# Side-chain replacements in an antibody Fv against a response regulator

Target, a response regulator from Betaproteobacteria (possibly a single domain): MKIFLVEDSEVILVHLRHIVSEMPGAVVLGEANRQDDAVAGIAVTRPDVVILDLGLAQGNGIEVLRHVRPLQPALRFIVLSNKTAEQYRNRCLDLGAHLFLDKARDLENLPRHLAALEVRPAN

Starting Fv, numbered sequentially along each chain: VH: EVQLLESGGGLVQPGGSLRLSCAASGFTERYTLDNWVRQAPGKGLEWVSSILSYSGATYYADSLKGRFTISRDNSKNTLYLQMNSLRAEDTAVYYCARYSKNSLGIWGQGTLVTVSS VL: QSVLTQPPSASGTPGQRVTISCTGTSSNIGGINRVSWYQQLPGTAPKLLIYGDDKRASGVPNRFSGSKSGTSASLAISGLRSEDFADYYCGTRDGSTDQDVFGGGTRLEIK

Predicted complex (target, then binder):
Amino acid sequence: MKIFLVEDSEVILVHLRHIVSEMPGAVVLGEANRQDDAVAGIAVTRPDVVILDLGLAQGNGIEVLRHVRPLQPALRFIVLSNKTAEQYRNRCLDLGAHLFLDKARDLENLPRHLAALEVRPAN
Amino acid sequence: EVQLLESGGGLVQPGGSLRLSCAASGFTERYTLDNWVRQAPGKGLEWVSSILSYSGATYYADSLKGRFTISRDNSKNTLYLQMNSLRAEDTAVYYCARYSKNSLGIWGQGTLVTVSS
Amino acid sequence: QSVLTQPPSASGTPGQRVTISCTGTSSNIGGINRVSWYQQLPGTAPKLLIYGDDKRASGVPNRFSGSKSGTSASLAISGLRSEDFADYYCGTRDGSTDQDVFGGGTRLEIK
Repeated sequence: MKIFLVEDSEVILVHLRHIVSEMPGAVVLGEANRQDDAVAGIAVTRPDVVILDLGLAQGNGIEVLRHVRPLQPALRFIVLSNKTAEQYRNRCLDLGAHLFLDKARDLENLPRHLAALEVRPAN
Repeated sequence: EVQLLESGGGLVQPGGSLRLSCAASGFTERYTLDNWVRQAPGKGLEWVSSILSYSGATYYADSLKGRFTISRDNSKNTLYLQMNSLRAEDTAVYYCARYSKNSLGIWGQGTLVTVSS
Repeated sequence: QSVLTQPPSASGTPGQRVTISCTGTSSNIGGINRVSWYQQLPGTAPKLLIYGDDKRASGVPNRFSGSKSGTSASLAISGLRSEDFADYYCGTRDGSTDQDVFGGGTRLEIK
């Protein structure tokens, strides 16, 4: 499983790198903390999954999802956000995100969700 | 408004051991990145070690050669540094620091460790 | 042997502007990690001065500013005051090793 991390928080980013390092067959292909770097990096590396923060150092994650999702229909997005209001959740799901998780509480659930992606074939 | 307070510094002979503590007070986030940073007399800052709160993963400066162990108490808000096989070059003020604003944003006042015969 | 290179000292007179440089590599300053600056007054712990390359920490006067270009960062202090006498450190995280790295420190003297 090839993973790209889009995350502005260094604390969360270090946690995410550790989570992926403990998953057999998973590798981080790239990381970005800015919208433009994320869009470019995902285009070049072509990952299986993007872990996507909505609050970025430049731009926002909803724009990353909007720009990338149409160009890579098989790519799965897991949104990991402190912005848990229903409008953000609904907007991301409408744009084709696979999951929307609470960044402050759900990091420990991420391994289960990533493992479930390997079992479920893309439609 | 997290505050950090180090303790456990003192005089120790070469080859000895010492355990430092860092008590955190105030609001505790679920996911933290806590650090030890040291400063030898008249010298600059040197990062020593980090630990992730929930997972407990640890990171160390290469120069320590496995002599130091960072840990956390599961009752939360207390960080430890176990220092073994101490050498004169380990003499320093040891600071605990917590990440905030994507940087070492919260610092303790430091505790002095002196390694001398 | 600090990972980041700073001049060991700088000086200025009250009211002047000084800059302190910090030079690294593509894996630290030139990477995705952002540069921070720390001020250490004599006999005290370091405190965060600048984060995110160019953002001032709470309570830091606007005469302090940070910038980053390529593999170098800079701290500028305008309108120098006697209370600015301190050691200044740049710092960042090396994303390849998950380690924090610092410059060697710059002692700023006000003449």

All structures and binding outcomes here are computed predictions that have not been tested by experiment.

1. Heavy-chain Y59, in CDR-H2, rests against target V14. Which direction is binding predicted to move with Y59D? Result: Sharply downward, so the starting Fv remains the working design. The variant yields no reliable bound structure, leaving its contacts unknown. A short, charged aspartate is probably a poor substitute for an aromatic ring covering a hydrophobic valine.

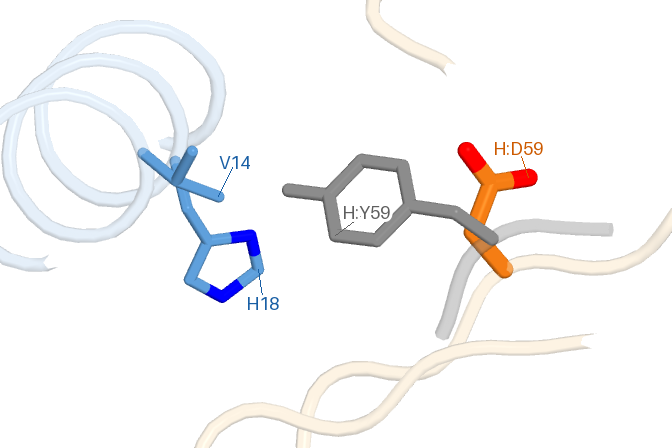
Heavy-chain Y59D is shown near target V14 and H18, with the old side chain gray, the new one orange and target residues blue. The close-ups each come from a single predicted structure, whose polar contacts are dashed; a bond that most other predictions lack is treated as absent in the text.

2. Heavy-chain Y54, also in CDR-H2, lies against target E108. How does Y54M change predicted affinity? Result: It probably raises it, and this variant becomes the working design. M54 still touches target E108 and also reaches H15, I19 and L107. The flexible, nonpolar methionine seems to fit a largely hydrophobic patch that the rigid ring did not engage.

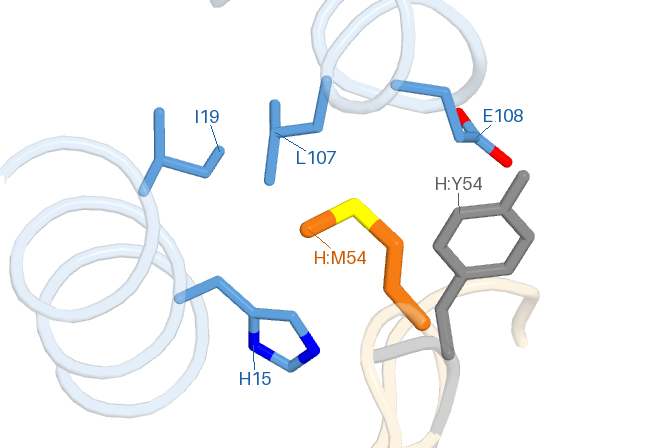
Heavy-chain Y54M is shown with target H15, I19, L107 and E108.

3. Light-chain D98, in CDR-L3, forms a salt bridge with target R17. What is D98E expected to do to binding? Result: It strengthens predicted binding and joins Y54M in the working design. E98 keeps the bridge and adds packing against target V14, although it lies near the like-charged target E10. The extra methylene likely supplies reach and nonpolar contact while preserving the useful charge.

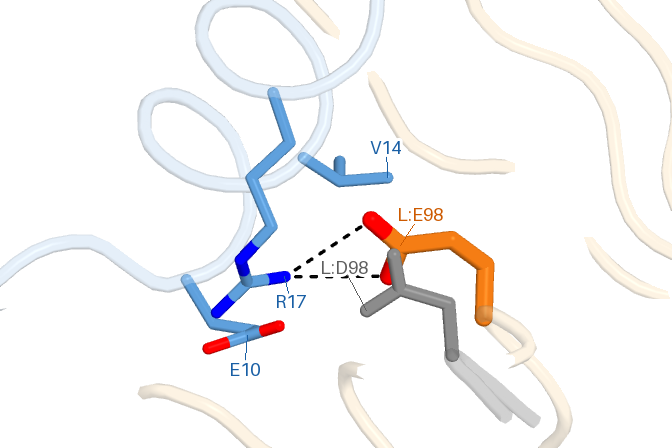
Light-chain D98E is shown with target E10, V14 and R17.

4. Heavy-chain S53, in CDR-H2, only grazes target H15. Which way does modeled binding move with S53L? Result: Far downward. L53 makes no lasting target contact. Heavy-chain L52 loses target H18, and heavy-chain Y99 and light-chain R93 stop packing against target E10, though CDR-L1 gains polar contacts. The bulkier side chain may disturb the loop and shift the whole Fv.

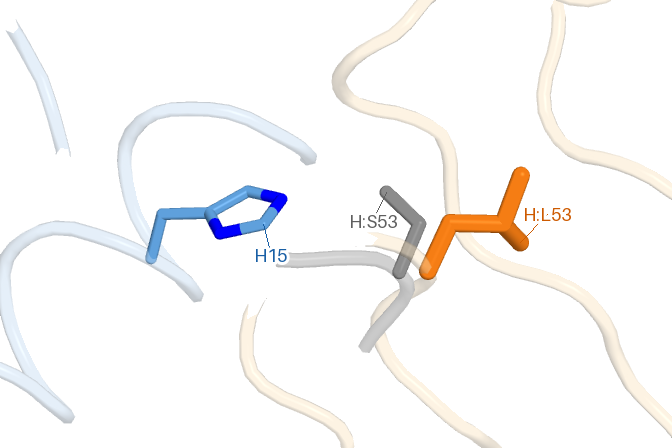
Heavy-chain S53L is shown with target H15.

5. Heavy-chain R30, in CDR-H1, makes a salt bridge with target E108. How does R30K affect computed affinity? Result: It probably leaves it unchanged, and the working design keeps R30. Lysine forms the same bridge, suggesting that either long, positive side chain can serve.

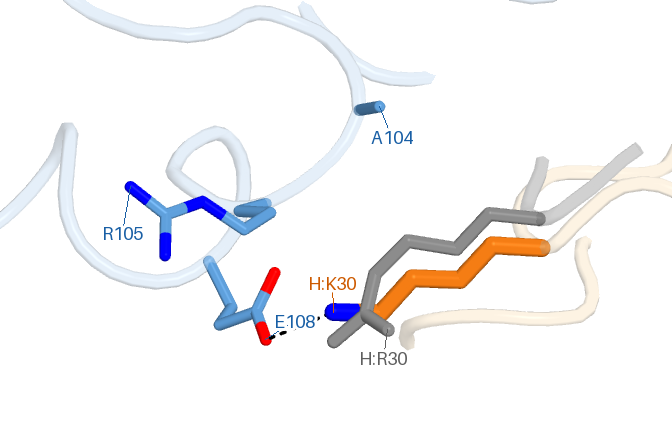
Heavy-chain R30K is shown with target A104, R105 and E108.

6. Heavy-chain S100, in CDR-H3, has no persistent contact with the target. What does S100G do to predicted binding? Result: It weakens it. G100 just brushes target V11, while heavy-chain S55 gains a hydrogen bond to target H18 and light-chain R34 a salt bridge to target D8. These contacts do not explain the decline, but glycine may make the loop too flexible.

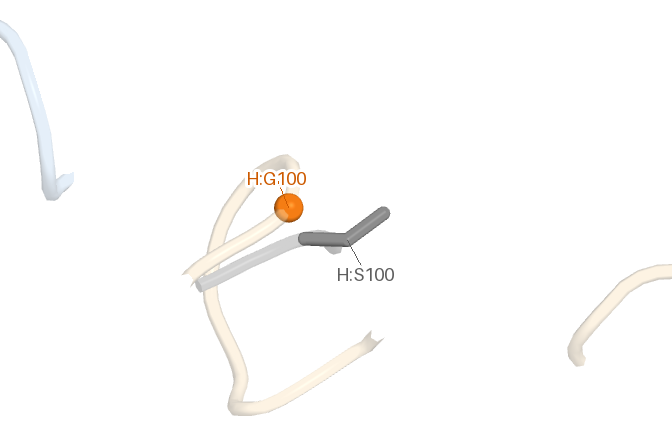
Heavy-chain S100G is shown, with no target residue near enough to draw.

7. Light-chain G95, in CDR-L3, makes only glancing contact with target R17. Which direction is binding expected to move with G95N? Result: It stays about flat, and G95 is retained. N95 is just as peripheral. CDR-L1 gains polar contacts with target D8, E10 and N33, while heavy-chain Y99 and light-chain R93 lose their hold on target E10, so gains and losses may cancel.

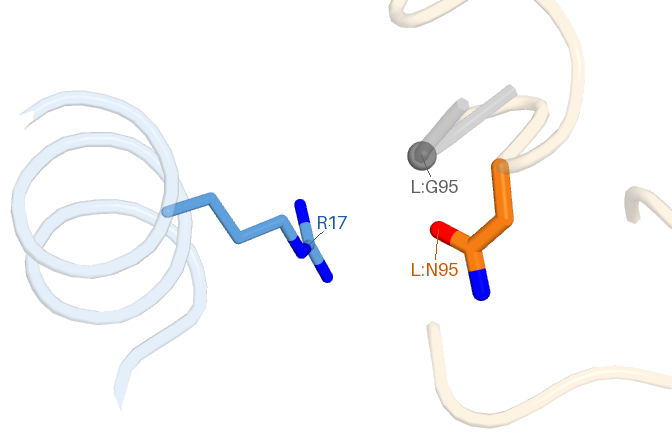
Light-chain G95N is shown with target R17.

8. At the same light-chain glycine beside target R17, how does G95R change predicted affinity? Result: It probably makes little difference, and the working design stands. R95 forms a salt bridge with target E31 and packs against target R17, but that puts two positive charges together. Repulsion may offset the new attraction.

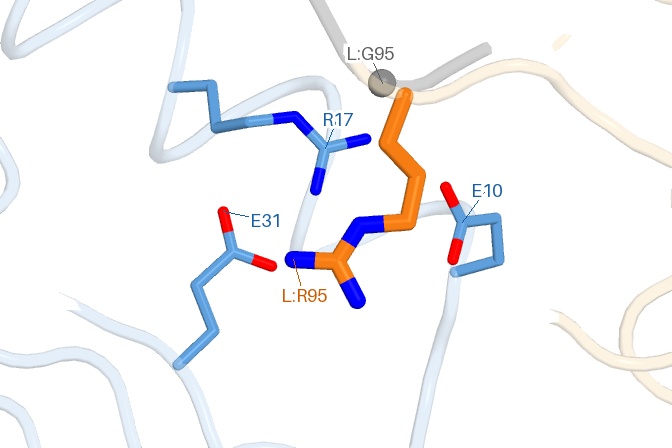
Light-chain G95R is shown with target E10, R17 and E31.

9. Heavy-chain L52, in CDR-H2, sits against target V14, H15 and H18. What is L52Y predicted to do to binding? Result: It weakens it greatly. Y52 touches target V11, V14 and H15 but not H18. Despite some new contacts elsewhere, heavy-chain Y31, A57 and Y99 lose their packing against target I12, H18 and E10, respectively. The ring is probably too large for this spot and displaces its neighbors.

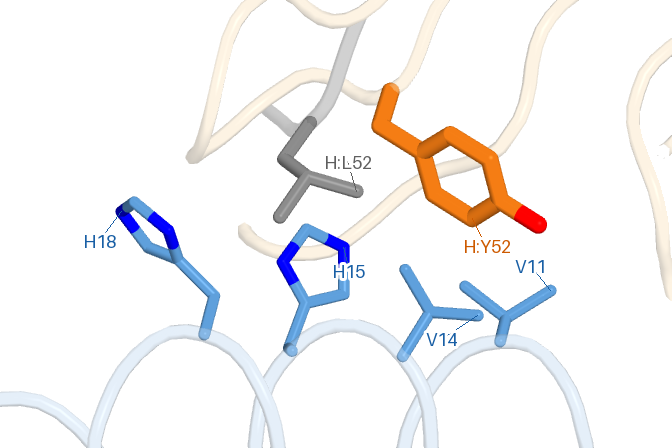
Heavy-chain L52Y is shown with target V11, V14, H15 and H18.

10. Heavy-chain S53 lies at the fringe of target H15. Which way does predicted binding move with S53T? Result: Downward, though less steeply than with leucine. T53 has no stable target contact, and heavy-chain L52 again loses target H18. Threonine keeps the hydroxyl, so even one added methyl group appears to be a burden here.

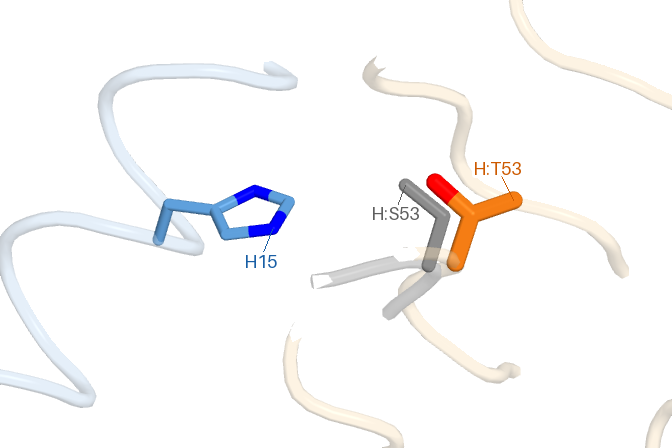
Heavy-chain S53T is shown with target H15.

11. Light-chain N33, in CDR-L1, makes slight contact with target E10. How does N33E change modeled affinity? Result: It probably lowers it a great deal. E33 holds no consistent contact with the target. Repulsion between the new carboxylate and target E10 is a plausible cause.

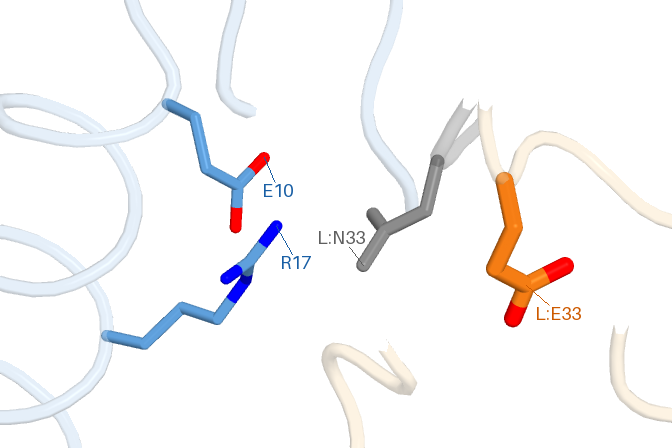
Light-chain N33E is shown with target E10 and R17.

12. Light-chain E98 pairs with target R17 and packs against target V14, close to target E10. What is E98W expected to do to binding? Result: It weakens predicted binding. W98 lies against target R17, but the salt bridge and the V14 contact are gone, and light-chain I32 loses target E31. Aromatic packing apparently cannot make up for what the glutamate provides.

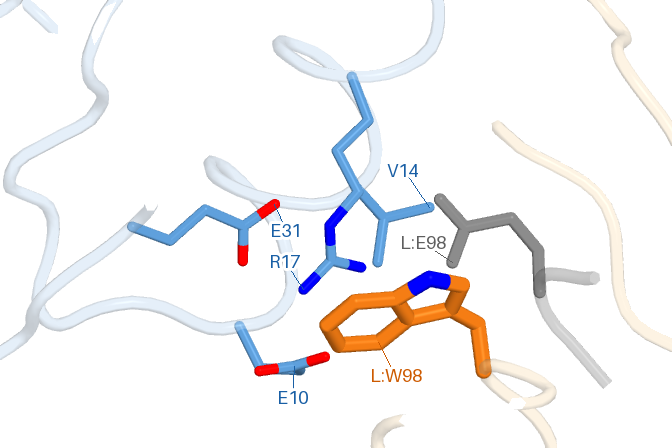
Light-chain E98W is shown with target E10, V14, R17 and E31.

13. Heavy-chain R30 pairs its charge with target E108. Which direction does computed binding move with R30N? Result: Downward. The shorter, neutral N30 forms a hydrogen bond to the backbone of target A104 in place of the salt bridge. Since lysine is tolerated, a positive charge that reaches target E108 is likely what matters.

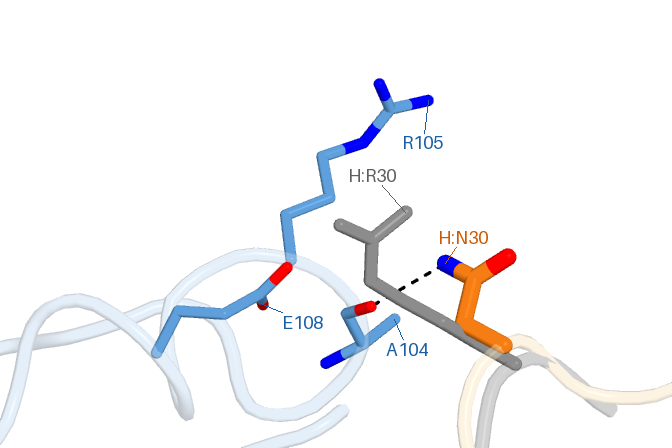
Heavy-chain R30N is shown with target A104, R105 and E108.

14. Light-chain N33 only skims target E10. How does N33Y affect predicted affinity? Result: It probably leaves it about the same, and the working design keeps asparagine. Y33 packs against target E10, L13 and V14, but heavy-chain Y99 and light-chain R93 lose their contacts with target E10, including the salt bridge. The ring seems to trade one set of contacts for another. Its acceptance suggests that glutamate's problem here is charge more than size.

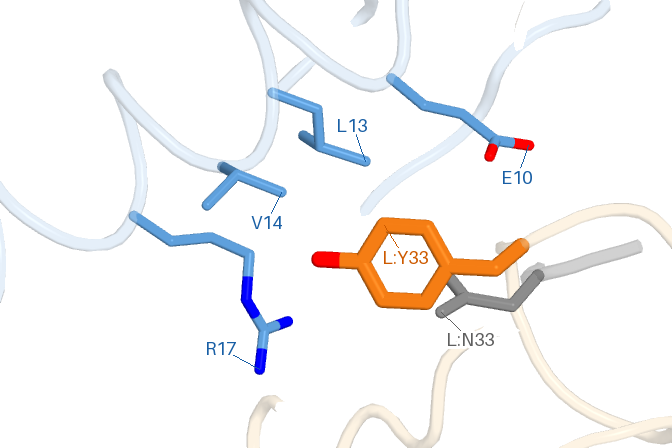
Light-chain N33Y is shown with target E10, L13, V14 and R17.

15. Heavy-chain S53 has just its marginal contact with target H15. What does S53E do to modeled binding? Result: It weakens it severely. E53 finds no steady partner on the target. Heavy-chain Y31 loses its hydrogen bond to target E108, and heavy-chain Y99 and light-chain R93 no longer pack against target E10. As with leucine, a larger side chain may unsettle the binding pose.

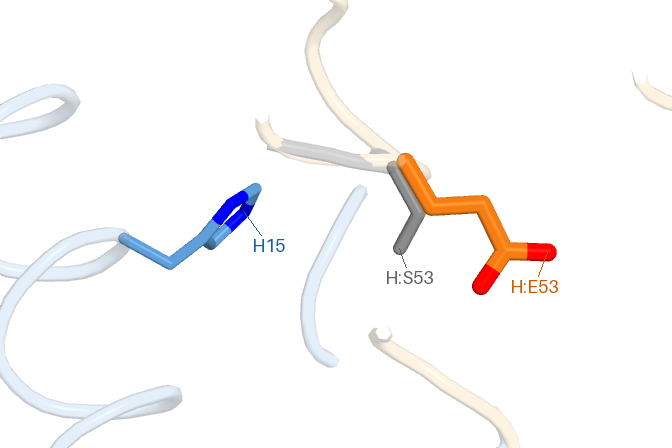
Heavy-chain S53E is shown with target H15.

16. At that same heavy-chain serine near target H15, which way is binding predicted to move with S53R? Result: Steeply downward. R53 does not hold on to the target, and the packing lost with leucine is lost again, despite gains in CDR-L1. Nonpolar, polar, acidic and basic replacements all fare worse than serine, which points to size or loop shape as the constraint.

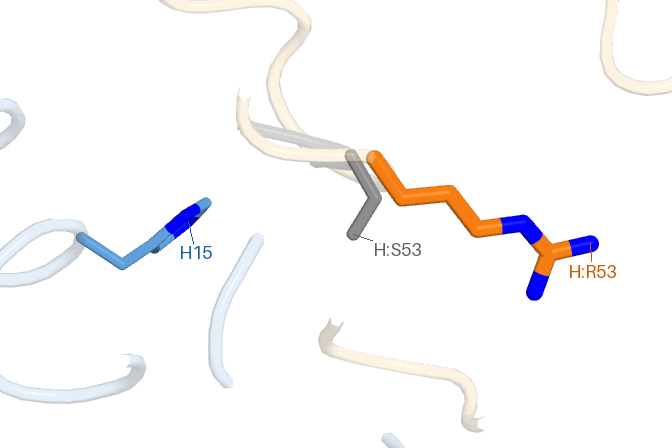
Heavy-chain S53R is shown with target H15.

The best design carries heavy-chain Y54M and light-chain D98E. Its interface is modeled with confidence, and it is predicted to bind far better than the starting Fv.

Final sequences: VH: EVQLLESGGGLVQPGGSLRLSCAASGFTERYTLDNWVRQAPGKGLEWVSSILSMSGATYYADSLKGRFTISRDNSKNTLYLQMNSLRAEDTAVYYCARYSKNSLGIWGQGTLVTVSS VL: QSVLTQPPSASGTPGQRVTISCTGTSSNIGGINRVSWYQQLPGTAPKLLIYGDDKRASGVPNRFSGSKSGTSASLAISGLRSEDFADYYCGTRDGSTEQDVFGGGTRLEIK

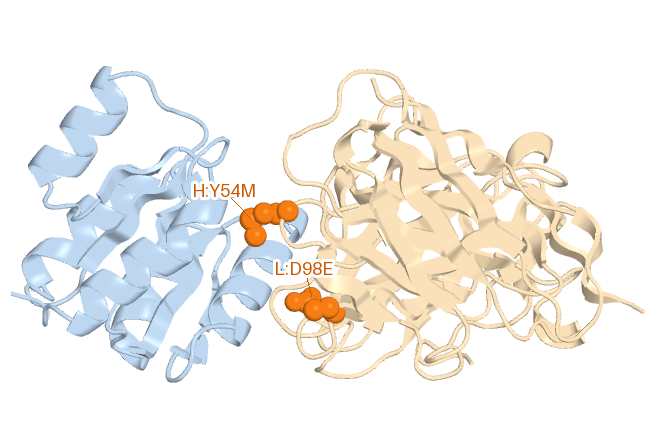
The whole final complex is shown with the target pale blue, the binder pale orange and the side chains that differ from the start as orange spheres.

The predictions favor a binder that covers the target's helical face from V11 to I19, together with nearby L107, using well-fitted nonpolar side chains. On the heavy chain, that means flexible methionine at 54, leucine rather than tyrosine at 52, and tyrosine rather than aspartate at 59. Heavy-chain Y31, L33, A57, Y99 and N102 and light-chain I32 and R93 also carry the modeled interface, though no replacements test them.

Around this face, the predictions favor complementary charges with enough reach: arginine or lysine at heavy-chain 30 for target E108, and glutamate at light-chain 98 for target R17. They disfavor removing either charge, placing an acid at light-chain 33 beside target E10, enlarging heavy-chain S53 or reducing heavy-chain S100 to glycine. Those two serines appear to matter despite having little or no target contact. Added contacts at light-chain 33 and 95 bring no predicted gain when they come with lost contacts or a nearby like charge.